Q: The target is a predicted alpha/beta hydrolase-fold esterase from Chromobacterium violaceum: MIAHSLGCIAVAHYAQCRPDRIAGALLVAPADVERAFVPAELMNFAPVPRHPLPFPSKIVASSNDPFCKTARAARLAGYWQAPITWLQHAGHINADSGHQQWEEGWPLLRQLAWRAQRHLESRTVASATG

The starting binder is a nanobody, numbered sequentially: QVQLVESGGGVVQAGGSLRLSCAASGSDSFPLVMAWYRQAPGNVRRLVAAIGFTGGTTNYEDSVRGRFTISRDNAENTVSLQMNSLKPEDTAIYYCNVITFDPGSGSVVESWGQGTQVTVSS

A: Every structure and binding effect here is computed, not measured.

Q: Do A50->G and T57->K in the binder reduce predicted binding?

A: No, they increase it, and this becomes the working design. In CDR2, glycine gives up alanine's backbone hydrogen bond to target N44. Lysine keeps its own backbone bond to N44 but loses threonine's packing there and its bond to target A46. Binder L47 now rests against target A40, which may compensate, though neither replacement can be credited alone.

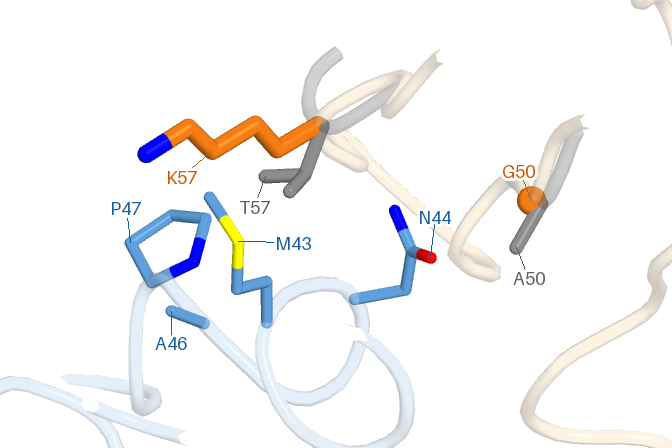
Binder T57->K and A50->G, with old side chains in gray, new ones in orange, and target M43, N44, A46 and P47 in blue. In every panel, a dashed line is a polar contact in that particular model; a bond that most other predictions lack is treated as absent in the text.

Q: If you tried G55->T and V108->G, what would you anticipate?

A: A decline in predicted binding. Threonine reaches target P47, while glycine in CDR3 loses valine's faint contact with target A10. Other contacts form, but binder L32 leaves target H13, F53 leaves target C17, and K57 loses its bond to target N44. These losses may outweigh the gains.

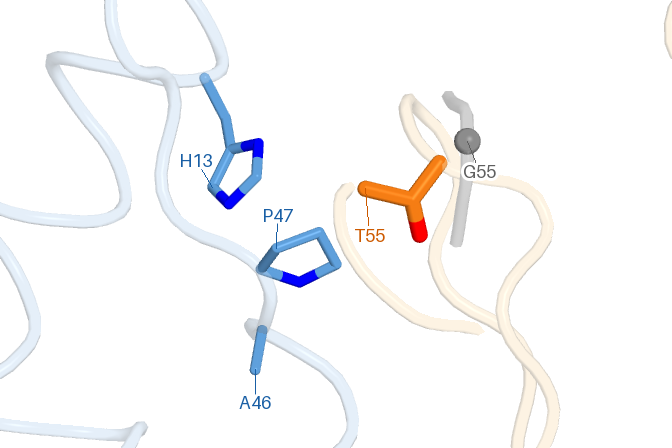
Binder G55->T beside target H13, A46 and P47.

Q: Do T54->D and K57->V compromise binding relative to the working design?

A: No, the candidate is predicted to roughly match it, and is not carried forward. Aspartate loses only a glancing contact with target Q16. Valine preserves the hydrogen bond to target N44, which uses the binder's backbone and so plausibly tolerates different side chains.

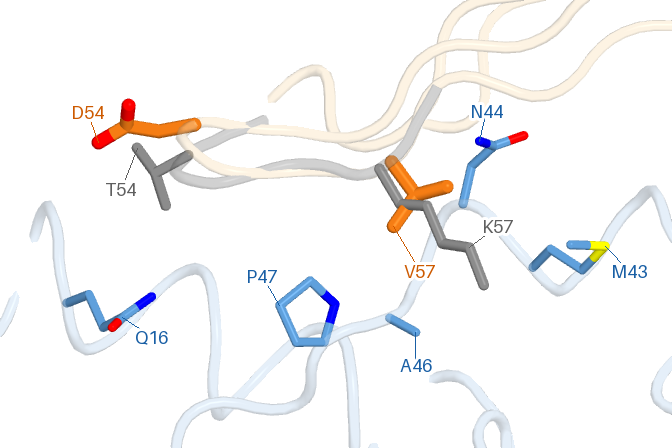
Binder K57->V and T54->D with target Q16, M43, N44, A46 and P47.

Q: Is the candidate with G50->S and G52->D going to bind worse?

A: Yes, far worse by prediction. Both CDR2 glycines lie at the edge of target N44, where added bulk or charge may fit poorly. The candidate cannot be placed reliably on the target, so its new contacts are unknown.

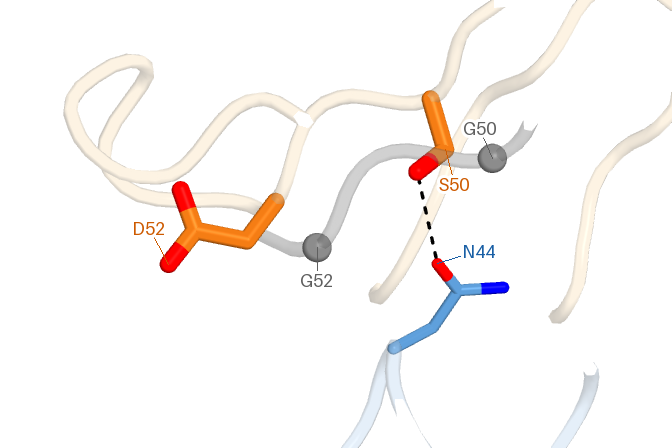
Binder G50->S and G52->D with target N44.

Q: Do N59->K and F101->L reduce binding?

A: Yes, predicted binding falls sharply, and no dependable bound arrangement emerges. In the working design, CDR3's F101 nestles among target M1, A10, V11 and Y14, whereas N59 only grazes target A40, M43 and N44. Leucine may cover that hydrophobic patch less well than the broad ring, although the lysine could also contribute.

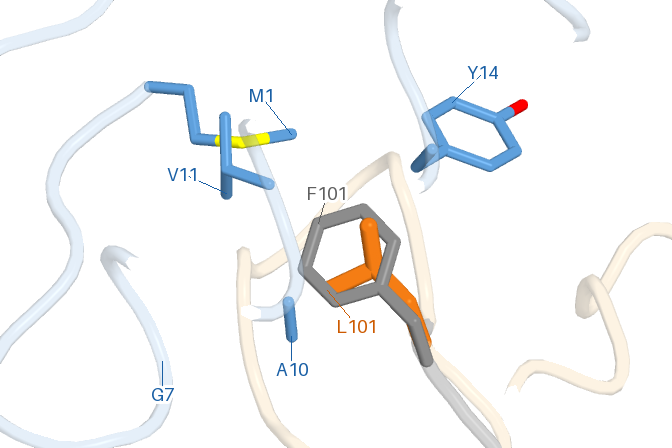
Binder F101->L with target M1, G7, A10, V11 and Y14.

Q: What would you anticipate from F30->L with G106->P?

A: Weaker modelled binding. Leucine in CDR1 still meets target Y14 and C17, as phenylalanine does. Proline turns glycine's light contacts with target M1, I2, A3 and G7 into packing against M1, and binder K57 loses its bond to target N44. A stiffer CDR3 or the missing aromatic ring could be responsible.

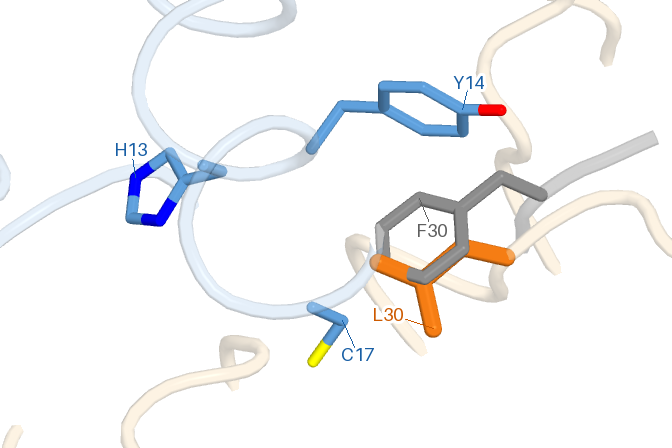
Binder F30->L with target H13, Y14 and C17.

Q: Do G50->A and V109->T compromise binding relative to the working design?

A: Yes, they are predicted to. Alanine skims target N44 much as glycine does, and position 109 has no lasting target contact with either side chain. Binder L47 loses its packing against target A40, which may matter, but the replaced residues' own contacts do not explain the decline.

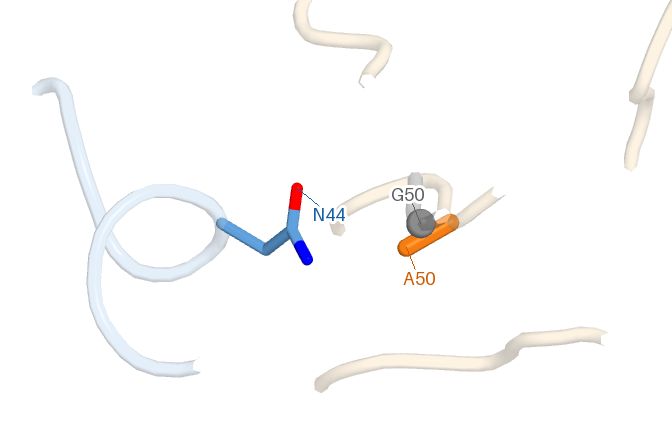
Binder G50->A beside target N44.

Q: Is the candidate with L32->Y and G50->P going to bind worse?

A: Yes, it is expected to bind far worse, and its placement is uncertain. The working design's L32, in CDR1, fits among target A10, H13 and F45, where a larger tyrosine might clash. Proline could also distort the binder's backbone near target N44.

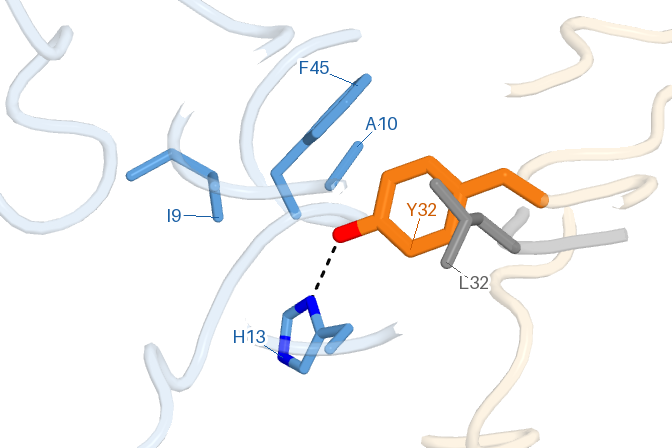
Binder L32->Y with target I9, A10, H13 and F45.

Q: Do F53->V and I99->Y reduce binding?

A: No, predicted binding increases, and both join the working design. In CDR2, valine trades phenylalanine's contact with target C17 for H13, which binder L32 releases. In CDR3, tyrosine retains isoleucine's partner, target F45, and may suit that aromatic ring better. Binder N59 also gains a hydrogen bond to target N44, while K57 switches from bonding with N44 to packing against it. Either replacement could drive the gain.

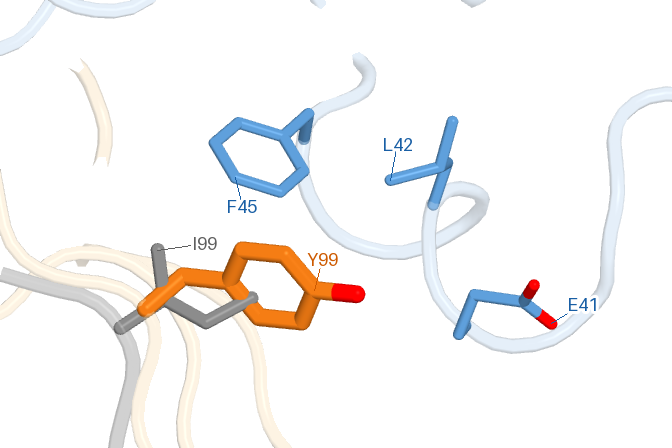
Binder I99->Y with target E41, L42 and F45.

Q: If you tried V33->F and N59->H, what would you expect?

A: A decline in computed binding. Phenylalanine in CDR1 keeps valine's contacts with target N44 and F45 and adds H13, but binder V53 loses H13 and L32 shifts from target F45 to H13 and Y14. Histidine lies against target M43 and forfeits asparagine's hydrogen bond to N44. The larger ring may be displacing its neighbours, or the lost bond may be the cost.

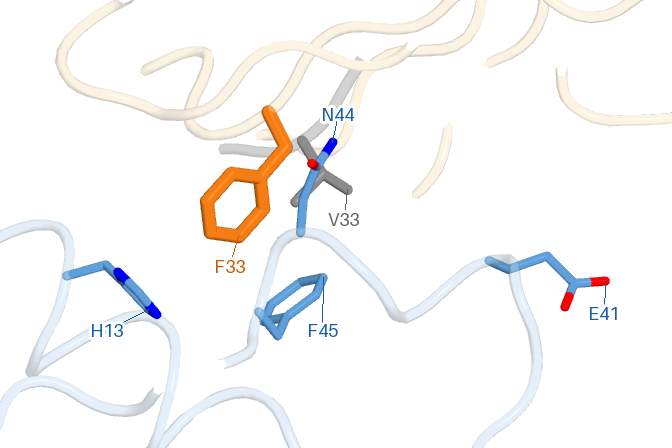
Binder V33->F with target H13, E41, N44 and F45.

Q: Do G50->A and E110->K compromise binding relative to the working design?

A: No, they are a predicted improvement, and both are kept. Glutamate at 110 in CDR3 has no stable partner, whereas lysine reverses the charge and forms a salt bridge with target E41. Alanine now sits snugly against target N44, binder K57 returns to its backbone bond there, and Y99 reaches target L6. Since G50->A also appears in an earlier losing candidate, the salt bridge is a plausible cause, though the surrounding residues differ too.

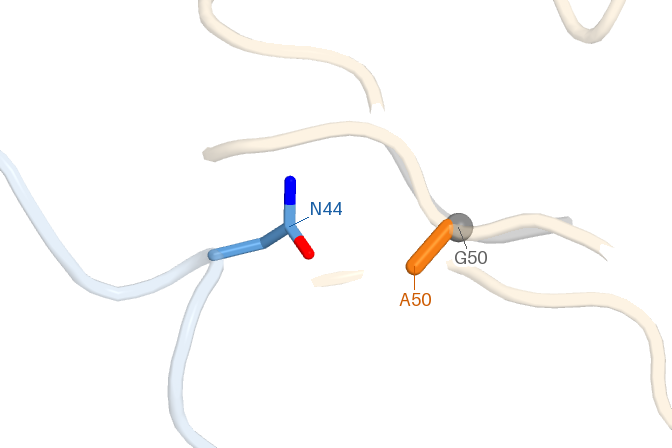
Binder G50->A beside target N44.

Q: Is the candidate with Y99->L and K110->Y going to bind worse?

A: Yes, far worse in the predictions. Leucine holds target F45 but lacks tyrosine's reach to L6. The uncharged tyrosine at 110 merely brushes target L6 and cannot replace the salt bridge to E41. Binder K57 also loses its bond to target N44, so several losses probably add up.

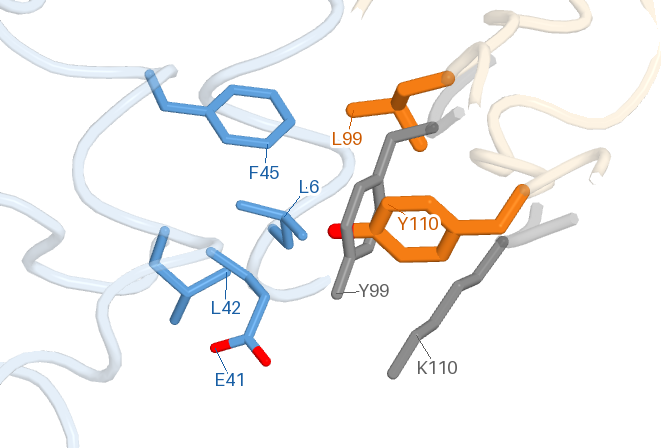
Binder Y99->L and K110->Y with target L6, E41, L42 and F45.

Q: Do V53->R and Y99->I reduce binding?

A: Yes, modelled binding drops. The long, charged arginine abandons valine's packing against target H13 and only skirts C17 and N44. Isoleucine keeps target F45 but loses L6. Binder F30, L32 and T54 pick up contacts with target H13, apparently without making up the difference.

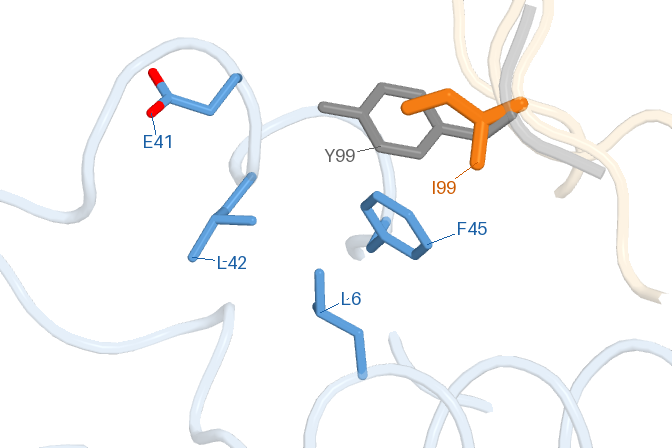
Binder Y99->I with target L6, E41, L42 and F45.

Q: What outcome would you anticipate for Y99->H with V108->G?

A: A steep decline in predicted binding. In the working design, both Y99 and V108 lean on target L6. Histidine retains only target F45, and glycine makes no lasting contact. Uncovering that leucine probably costs more than a new backbone bond from binder A50 to target N44 returns.

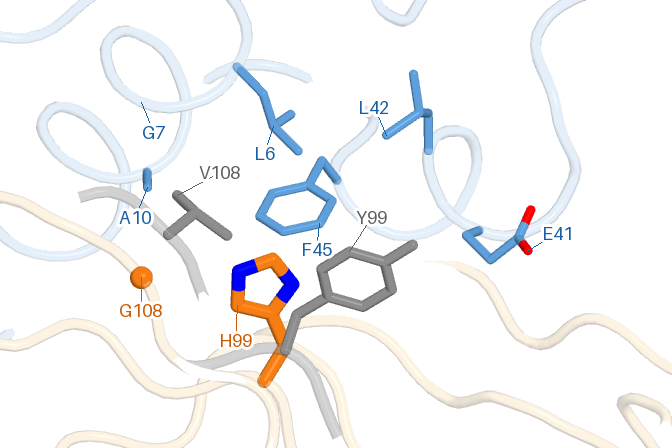
Binder Y99->H and V108->G with target L6, A10, E41 and F45.

Q: Do A50->L and N59->S compromise binding relative to the working design?

A: Yes, severely, according to the predictions. Leucine meets target A40 and E41 instead of N44, and binder K57 loses its backbone bond to N44, although V53 gains target F45. Serine, like asparagine here, touches the target only lightly. The bulkier leucine may push CDR2 out of position.

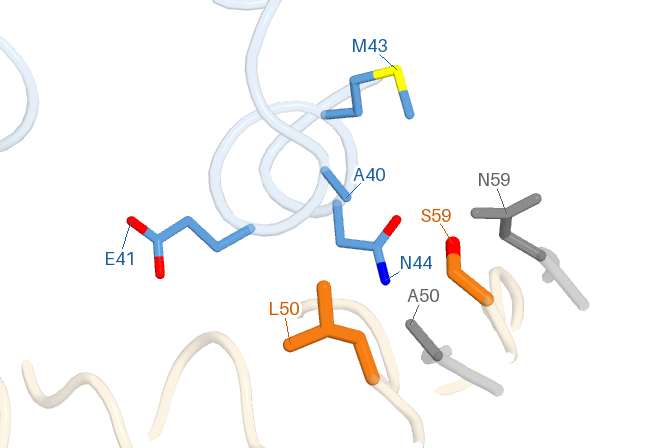
Binder A50->L and N59->S with target A40, E41, M43 and N44.

Q: Which design comes out best overall?

A: The working design with F53->V, T57->K, I99->Y and E110->K, and with position 50 back at alanine, is predicted to bind far better than the start and has a confidently modelled interface: QVQLVESGGGVVQAGGSLRLSCAASGSDSFPLVMAWYRQAPGNVRRLVAAIGVTGGKTNYEDSVRGRFTISRDNAENTVSLQMNSLKPEDTAIYYCNVYTFDPGSGSVVKSWGQGTQVTVSS

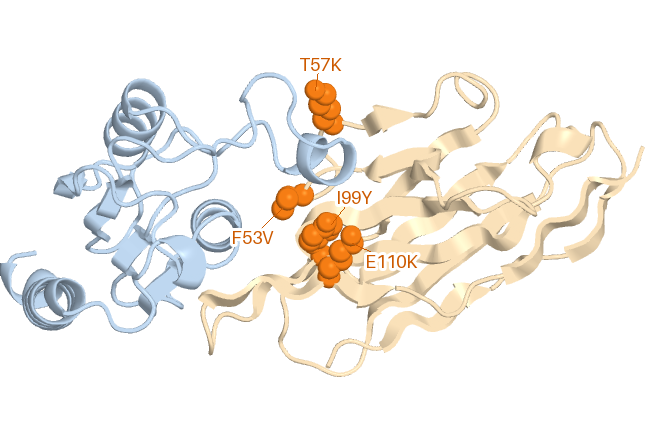
The final complex, with the target pale blue, the binder pale orange, and side chains that differ from the start as orange spheres.

Q: What does this target want from a binder?

A: The predictions favor hydrophobic cover for its helices. Binder F101 sits among target M1, A10, V11 and Y14, with F30 on target Y14 and C17 and P103 also on Y14. Modest aliphatic side chains fill in nearby: L32 on target A10 and F45, V33 on target N44 and F45, and V53 on target H13. Tyrosine at binder 99 spans target L6 and F45, while V108 helps cover L6.

On the polar side, they favor lysine at binder 110 opposite target E41, and a backbone hydrogen bond from position 57 to target N44, which threonine, lysine or valine can supply. Beside N44, they favor alanine or glycine at binder 50 and glycine at 52.

They disfavor bulk or proline at binder 50, larger rings at 32 and 33, smaller side chains at 30, 99, 101 and 108, and losing the positive charge at 110. Because the replacements come in pairs, each single-position preference remains an inference.